Designing a minibinder against a Streptomyces HNH nuclease domain-containing protein

The target is an HNH nuclease domain-containing protein from Streptomyces, and the sequence used here may represent just one domain of it.

Target sequence: MTSGLTPQHALRTWLLNVLAELGGSAPTGHALKRMERRYGTLLSPEDHEGTERDNEPKWHNRTRFERKRMERSGLLVPARESRGVWTLTEAGWDQFHLLRDTNAEFGTGAEDPPGPSAHTPKGDETPSRAEQTTQRIVRSTAVADYVKRVHDYSCQVCGIRLATPAGAYAEAAHIRALGRPHDGPDIPANVLCLCPNHHVLFDFGMLTISEDLTVADHSSGASPCRLREIPEHRIDRQYLAYHRAHHSGTARPFTS

Starting binder, 64 residues: SAEEFRRKLASRDPTAVGLVVYFILEEGSDADEAAVEEAMRDPNPRVRARAQAIYRWLRRVRQR

Modelled complex:
């Protein structure tokens, strides 16, 4: 998710994970700092905006609100009994274990973030370098968020969901590209929810989609499949026709 | 709803259980417990396993 405020249920899961990692209890500032370290790259620009009152980032304030809800739900020790320190109750630990255990059972490929001892090279601070040219610049956050959310972040071509500690990840692909010379509109009828692999292939015309929603993969010669469409997100076939016409005559990649 | 509950549990999204549990705690009722029990009989093994785990968790939480 590249925009919009982080959902409260995600903040709850992140806080449970962080508190458990820290042994079940942590001062407020330490918990927030650990959350930023583990999940900061998943926060949106809106999450970082200051509040009018104290210029604290919105995601800090929203985490404090979630912490109060967790207290009322019995997951955290009441603030009066643990001032300035956030502490998991036994029920809080039970929920952490449930979430961790069920995350591992059915082969999503998703895992909890690595433990705090991992040191990695600092080399790549430019995420998505291979895709900087076509994908990042012109997406509307509202349209993109809607399309990804109604598909539950599942690729409309292959059904894969890329699980992360912050939730599932998918990309919004404009069918008729926004930029010149295409000037496609930023509306849901012109947007697909795709995994990164299929998004790249689609933008380069190696995937084409027929009016009956048959997906042809010209990069691999794989058997055609059906694009997943749902009533909440109807695709305007005129954009599919535009995409096919624009990419007509595209040769296969130089290598196979 | 029970259909939406099963659909969420069928998802490969690792956060699906967290979202479901969030709703149970914040807006839950005896009807939600019935939906969990029904999902324990779902033909999809992912739904069954997740529903069983949620059911065991519910029993532990409500016994406290």
């Amino acid at each position: 998710m590249t925009s919009g405020l982080t959902p409260q249920h995600a903040l709850r899961t992140w806080l449970l994970n962080v508190l458990a990692e820290l042994g079940g209890s942590a001062p407020t500032g330490h918990a927030l700092k650990r959350m930023e370290r583990r999940y900061g790259t998943l926060l949106s620009p809106e999450d970082h905006e200051g509040t009018e009152r104290d210029n604290e980032p919105k995601w800090h304030n929203r985490t404090r609100f979630e912490r109060k809800r967790m207290e009322r739900s019995g997951l955290l020790v009441p603030a009066r009994e643990s001032r300035g320190v956030w502490t998991l109750t036994e029920a809080g630990w039970d929920q952490f274990h449930l979430l961790r255990d069920t995350n591992a059972e059915f082969g999503t490929g998703a895992e909890d973030p690595p433990g705090p001892s991992a040191h990695t090279p600092k080399g790549d601070e430019t995420p998505s370098r291979a895709e900087q040219t076509t994908q990042r610049i012109v997406r509307s956050t509202a349209v993109a968020d809607y399309v990804k959310r109604v598909h539950d972040y599942s690729c409309q071509v292959c059904g894969i969901r890329l699980a992360t500690p912050a939730g599932a990840y998918a990309e919004a692909a404009h069918i008729r590209a926004l930029g010149r010379p295409h000037d496609g509109p930023d509306i849901p009828a012109n947007v697909l929810c795709l995994c990164p692999n299929h998004h790249v292939l689609f933008d380069f015309g190696m995937l084409t989609i027929s009016e009956d929603l048959t997906v042809a993969d010209h990069s691999s010669g794989a058997s055609p499949c059906r694009l997943r469409e749902i009533p909440e997100h109807r695709i305007d076939r005129q954009y599919l026709a535009y995409h096919r016409a624009h990419h007509s005559g595209t040769a296969r990649p130089f290598t196979s | 709803s029970a259909e939406e509950f099963r659909r969420k549990l069928a998802s490969r999204d690792p956060t699906a259980v967290g979202l479901v549990v969030y709703f149970i705690l914040e807006e839950g009722s005896d009807a939600d417990e019935a939906a969990v029990e029904e999902a324990m009989r779902d033909p999809n093994p992912r739904v069954r396993a997740r529903a069983q785990a949620i059911y065991r968790w519910l029993r532990r939480v409500r016994q406290r």

The site on the target is mostly helical. It takes in a stretch from Gln8 to Trp14, the polar group of Glu66, Arg69 and Ser73, and a stretch from Glu90 to Asn103, with Leu75, Glu105 and Phe106 contributed by loops. The binder meets it chiefly through its second and fourth helices. Every structure and outcome below comes from computer prediction, with nothing measured in the laboratory. Each variant carries one mutation and is compared with the incumbent, the best design up to that point.

1. Arg60Lys, in the binder's fourth helix, is predicted to bind better. The arginine forms a salt bridge with target Asp94. Lysine preserves that bridge and also rests against the aspartate, as the binder settles into a somewhat different position. The slimmer side chain may fit more closely while supplying the same positive charge. This variant becomes the incumbent.

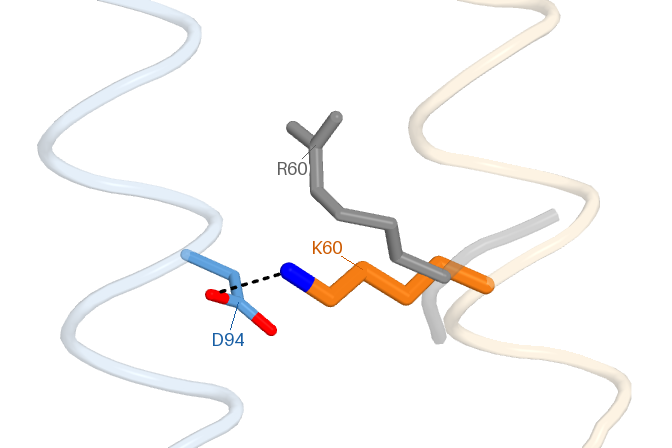
Arg60Lys beside target Asp94, with the old binder laid onto the new pose; the old side chain is gray, the new one orange and target residues blue. The close-ups each come from a single predicted structure, whose polar contacts are dashed; the text follows the consensus of the predictions, so the two can differ.

2. Lys8Asp, in the binder's first helix, leaves computed binding about the same. Neither residue makes lasting contact with the target, which probably explains why even a reversal of charge is tolerated. The incumbent keeps Lys8.

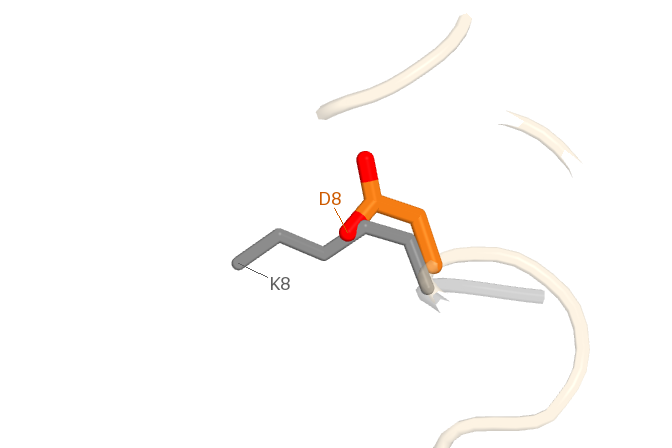
Lys8Asp, with no target residue near enough to be drawn.

3. Trp57Tyr, in the fourth helix, brings a predicted loss. Tryptophan lies against target Asp94 and Leu98. Tyrosine touches both and adds contact with Gln95, including a hydrogen bond. However, the binder moves: although its Arg50 reaches target Thr102, its Val21 leaves Gln95 and its Leu25 leaves Leu75. The new hydrogen bond apparently does not make up for the smaller ring and the disturbed packing along the second helix. Trp57 stays.

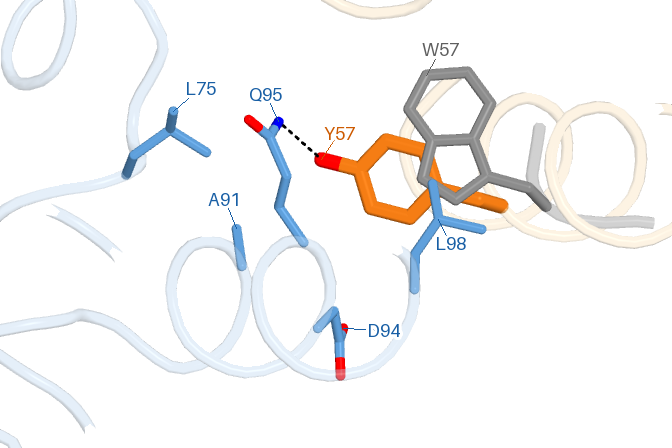
Trp57Tyr with target Leu75, Ala91, Asp94, Gln95 and Leu98.

4. Leu19Phe, in the second helix, makes no appreciable difference to predicted binding. The binder adjusts its position, and phenylalanine lies against target His9 as leucine does. There seems to be room for an aromatic ring here, but no reward for it, and Leu19 is retained.

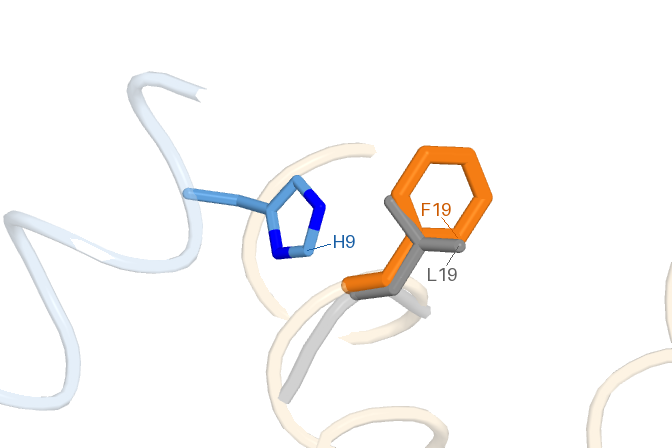
Leu19Phe next to target His9.

5. With Val17Glu, also in the second helix, computed binding goes down sharply. Valine nestles against target Leu99 and Thr102, whereas the glutamate variant cannot be placed on the target with confidence, so its contacts are unknown. A likely cause is the cost of taking a carboxylate out of water and pressing it against a largely nonpolar patch. The mutation is discarded.

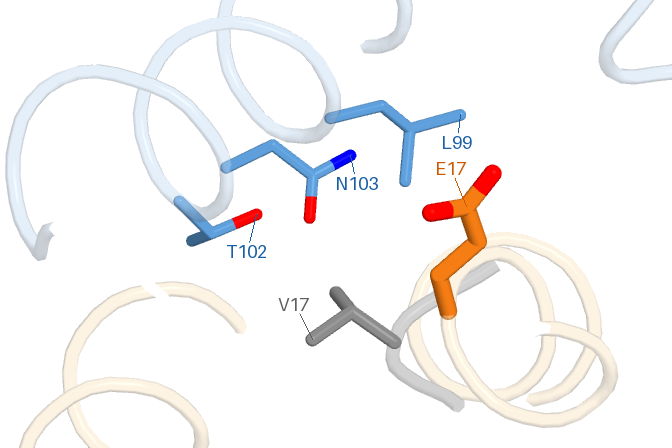
Val17Glu laid onto the earlier design's pose, with target Leu99, Thr102 and Asn103.

6. Phe23Leu, in the second helix, gives a predicted gain. Neither side chain touches the target consistently. The binder repositions, and its neighboring Tyr22 no longer lies against target Glu66. These contacts do not explain the improvement, though a change in how the binder's own helices fit together is one possibility. The new incumbent carries Leu23 along with Lys60.

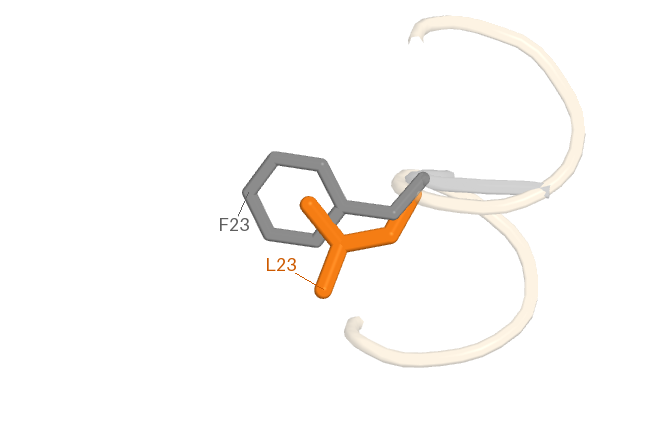
Phe23Leu, with the old binder laid onto the new pose and no target residue within drawing range.

7. Pro43Gly, in a binder loop, is predicted to bind about as well as the incumbent. Exchanging rigid proline for flexible glycine is accompanied by some movement of the binder, but neither residue has a persistent partner on the target. Pro43 remains.

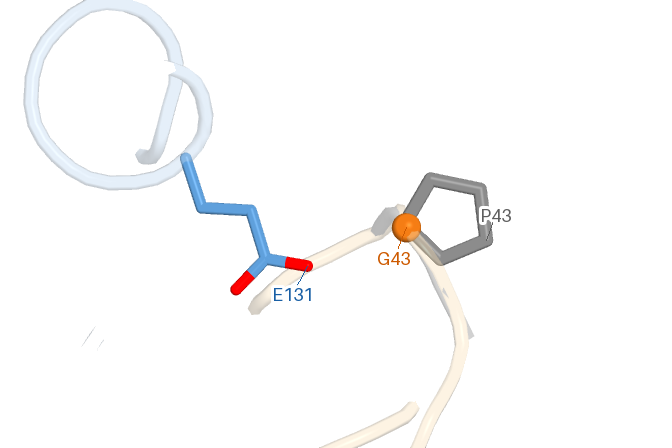
Pro43Gly and target Glu131, with the old binder laid onto the new pose.

8. Val21Lys, in the second helix, causes a large predicted loss. The valine sits against target Gln95, close to Leu98 and Leu99. With lysine, no reliable arrangement of the complex emerges. A long, charged side chain is plausibly hard to accommodate where a compact hydrocarbon fits between the two proteins. The incumbent is unchanged.

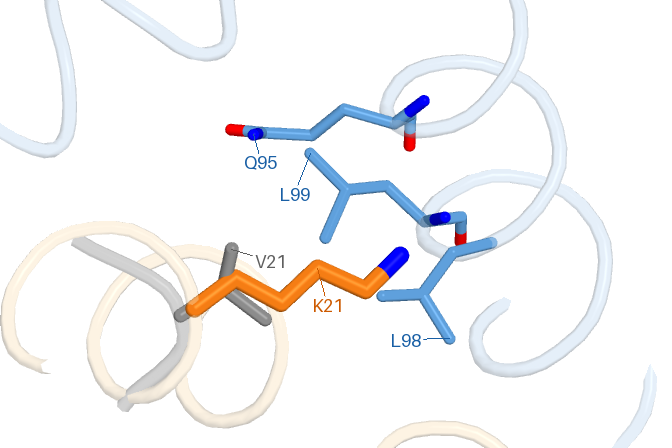
Val21Lys laid onto the earlier design's pose, with target Gln95, Leu98 and Leu99.

9. Val21Glu is predicted to bind far worse. Again the valine that touches target Gln95 is gone, and again the binder's placement is uncertain. Since opposite charges fare similarly, the trouble is unlikely to be the sign of the charge. Burial of any charge, the extra length, or both could be responsible. Val21 is kept.

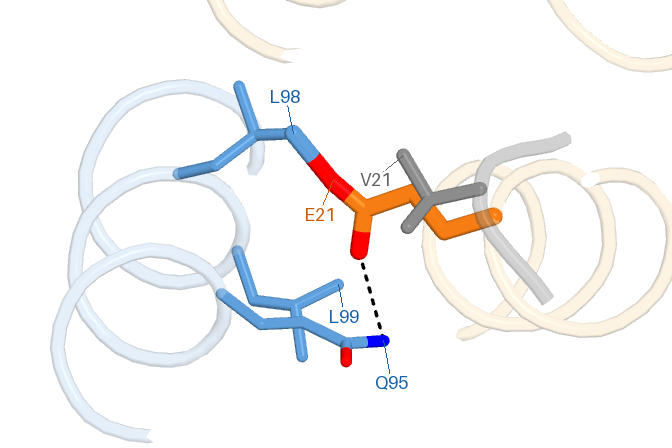
Val21Glu with target Gln95, Leu98 and Leu99.

10. Computed binding goes up with Thr15Leu, in the second helix. Threonine only grazes target His9, while leucine reaches Ala10 and Thr13, whose methyl groups make suitable partners for a hydrocarbon side chain. The binder also reseats, bringing its Arg50 against target Thr102 and its Arg64 against Ala91. The gain probably reflects the added nonpolar packing, perhaps helped by this wider adjustment. Leu15 joins Leu23 and Lys60 in the incumbent.

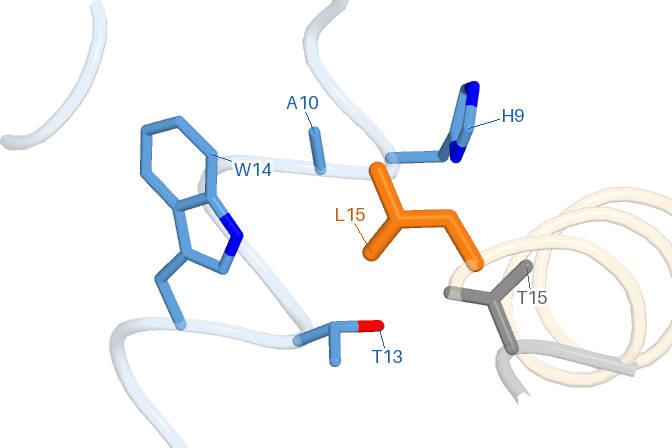
Thr15Leu with target His9, Ala10, Thr13 and Trp14.

11. Arg50Tyr, in the fourth helix, lowers predicted binding. Both residues lie against target Thr102, although the binder's position changes, so the contacts offer no clear explanation. Arginine's flexibility or its charge may suit this spot better than a rigid ring, but this variant cannot distinguish the two. Arg50 is retained.

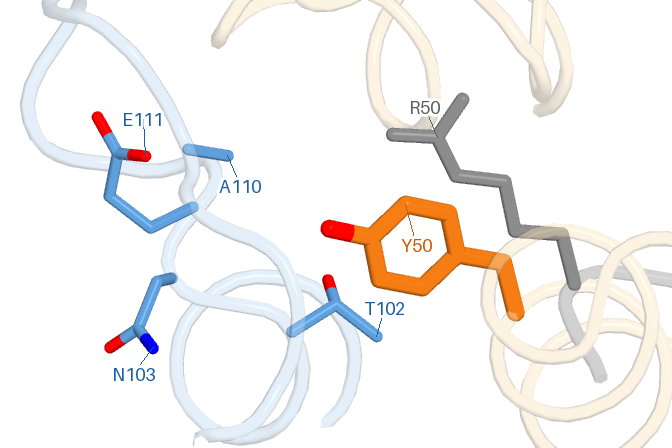
Arg50Tyr with target Thr102, Asn103, Ala110 and Glu111.

12. For Val17Arg, the result is a steep fall in computed binding. In place of valine's fit against target Leu99 and Thr102, there is no dependable model of the complex. Taken with Val17Glu, this suggests that the patch suits a small nonpolar residue and rejects long side chains of either charge. Val17 stays.

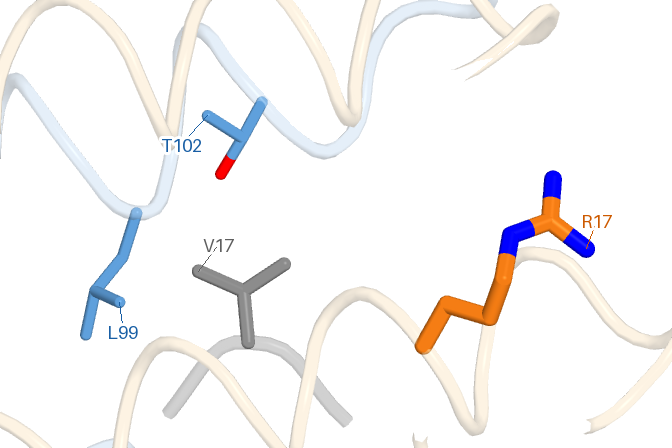
Val17Arg laid onto the earlier design's pose, with target Leu99 and Thr102.

13. Leu19Val is predicted to bind worse. Valine still touches target His9, with the binder somewhat displaced. Because leucine and phenylalanine perform alike, the position may need a side chain long enough to cover the histidine ring well. Valine's lower preference for helices could also contribute. The incumbent keeps Leu19.

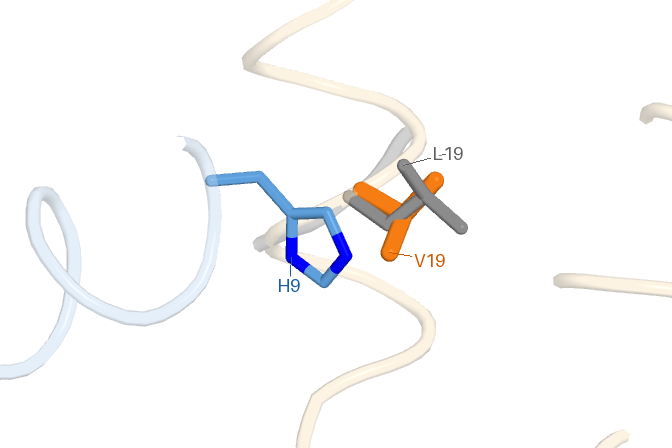
Leu19Val next to target His9.

14. Tyr22Glu, in the second helix, produces a large predicted loss. Tyrosine spreads across target Gln8, His9 and Arg12 and hydrogen-bonds to Arg69. Glutamate keeps contact with Arg12 and forms a salt bridge with Arg69, but gives up Gln8 and His9 and sits near the like charge of Glu66. As the binder moves, its Glu26 also loses its packing against both arginines and its hydrogen bond to target Ser73. The added salt bridge appears to be a poor exchange for a broad ring and a well-seated neighbor, and Tyr22 remains.

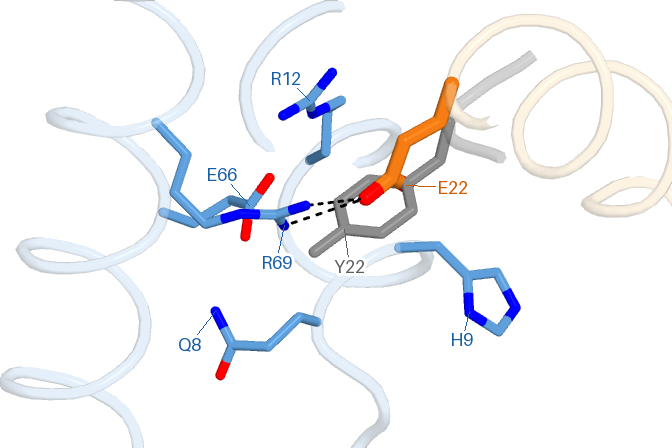
Tyr22Glu with target Gln8, His9, Arg12, Glu66 and Arg69.

15. Gln52Leu, in the fourth helix, has little effect on computed binding. Neither residue engages the target in a sustained way. The binder moves and its Arg64 lets go of target Ala91 and Asp94, which hints that those contacts matter little. The mutation is not carried forward.

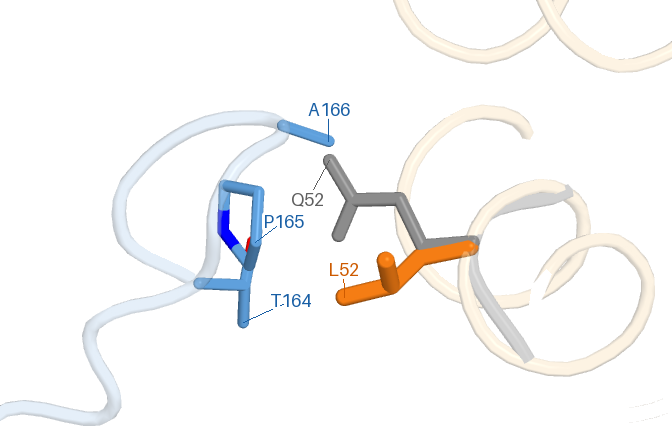
Gln52Leu with target Thr164, Pro165 and Ala166, the old binder laid onto the new pose.

16. Arg64Glu, at the binder's C terminus, leaves predicted binding essentially level. Arginine touches target Ala91 and forms a salt bridge with Asp94, while glutamate, in a repositioned binder, holds no regular contact. As the previous variant suggested, this bridge seems dispensable, perhaps because a chain end is mobile and exposed to water, and because binder Lys60 already pairs with Asp94. The incumbent retains Arg64.

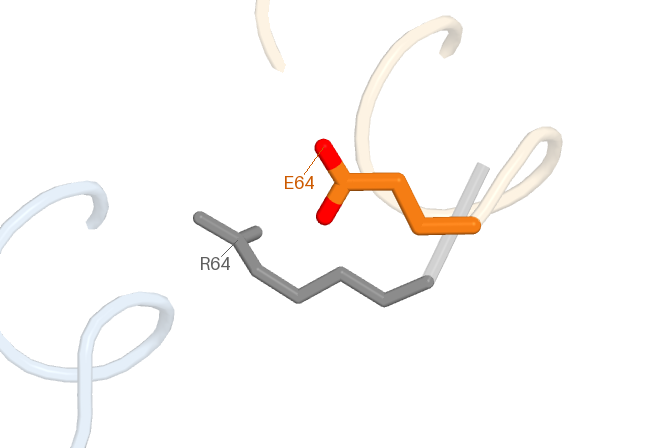
Arg64Glu, with the old binder laid onto the new pose and no target residue close enough to show.

17. With Leu15Gln, computed binding goes down. Leucine touches target Ala10 and Thr13, but glutamine keeps only Ala10, and the binder's movement takes its Arg50 off target Thr102. Glutamine is at least as long as leucine, so reach alone does not seem sufficient. Leucine's advantage over both threonine and glutamine points to nonpolar bulk as the useful property. Leu15 stays.

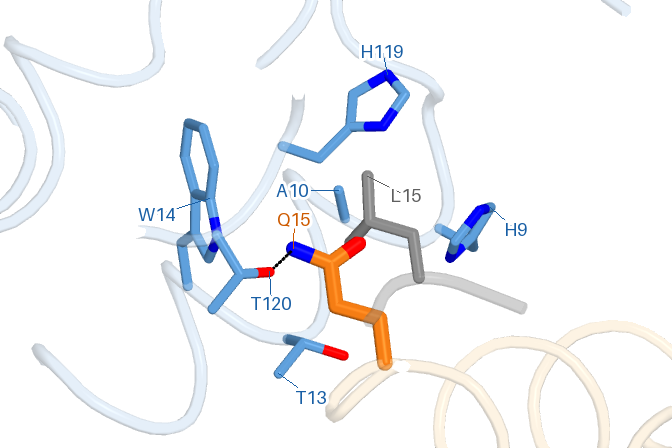
Leu15Gln with nearby target residues, including His9, Ala10, Thr13 and Trp14.

18. Gly18Asn, in the second helix, is predicted to bind much worse. Glycine makes only glancing contact with target Thr13 and Leu99. Asparagine hydrogen-bonds to Thr13 and Asn103, and in the altered pose binder Val21 gains contact with target Leu98 and Leu99, while Tyr22 hydrogen-bonds to Glu66. Against this, binder Leu15 loses Thr13 and Val17 loses both Leu99 and Thr102. The inference is that glycine lets the helix lie close to the target, and that the added side chain pries it away from packing worth more than the new bonds. Gly18 is kept.

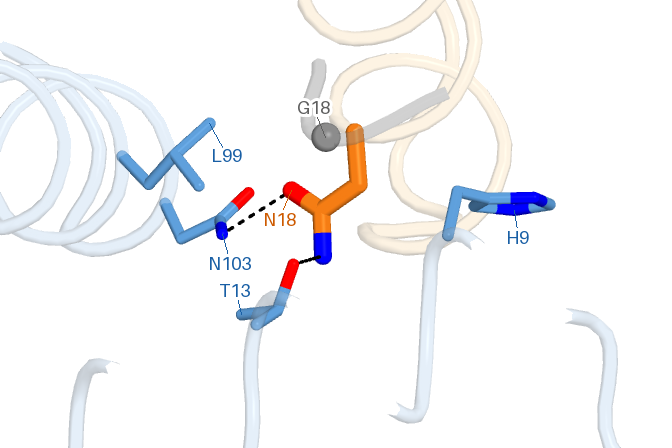
Gly18Asn with target His9, Thr13, Leu99 and Asn103.

The best design overall is variant 10, which combines Thr15Leu, Phe23Leu and Arg60Lys. It is predicted to bind far better than the starting binder, and its interface is modelled with confidence.

Final sequence: SAEEFRRKLASRDPLAVGLVVYLILEEGSDADEAAVEEAMRDPNPRVRARAQAIYRWLRKVRQR

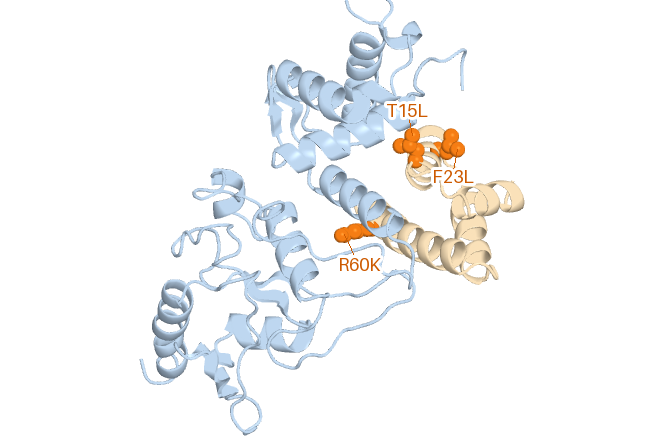
The whole final complex, with the target pale blue, the binder pale orange and the side chains that differ from the start as orange spheres.

For this target, the predictions favor a closely seated second helix with a largely nonpolar face. On the binder, that means leucine at 15 against target Ala10 and Thr13, compact valines at 17 and 21 against Leu99, Thr102 and Gln95, glycine at 18, and leucine or phenylalanine at 19 over His9. Binder Tyr22 supplies a broad ring for target Gln8, His9 and Arg12, with a hydroxyl for Arg69. Binder Leu25 touches target Leu75, and Glu26 pairs with Arg12 and Arg69 and hydrogen-bonds to Ser73, though neither is tested by mutation. Leucine is preferred to phenylalanine at 23 for reasons the contacts do not reveal.

Along the fourth helix, the predictions favor arginine over tyrosine at 50 beside target Thr102, tryptophan over tyrosine at 57 against Leu98, and lysine over arginine at 60 opposite Asp94. Binder Ala49, also untested, touches target Phe106. Positions 8, 43, 52 and 64 tolerate the substitutions tried.

The changes to avoid, by these predictions, are above all long charged residues at 17 or 21, asparagine at 18 and glutamate at 22, followed by polar residues at 15 and a shortened side chain at 19. At positions 18, 22 and 57, a new hydrogen bond or salt bridge comes with lost packing and weaker computed binding, so a polar contact is best added only where the surrounding fit survives.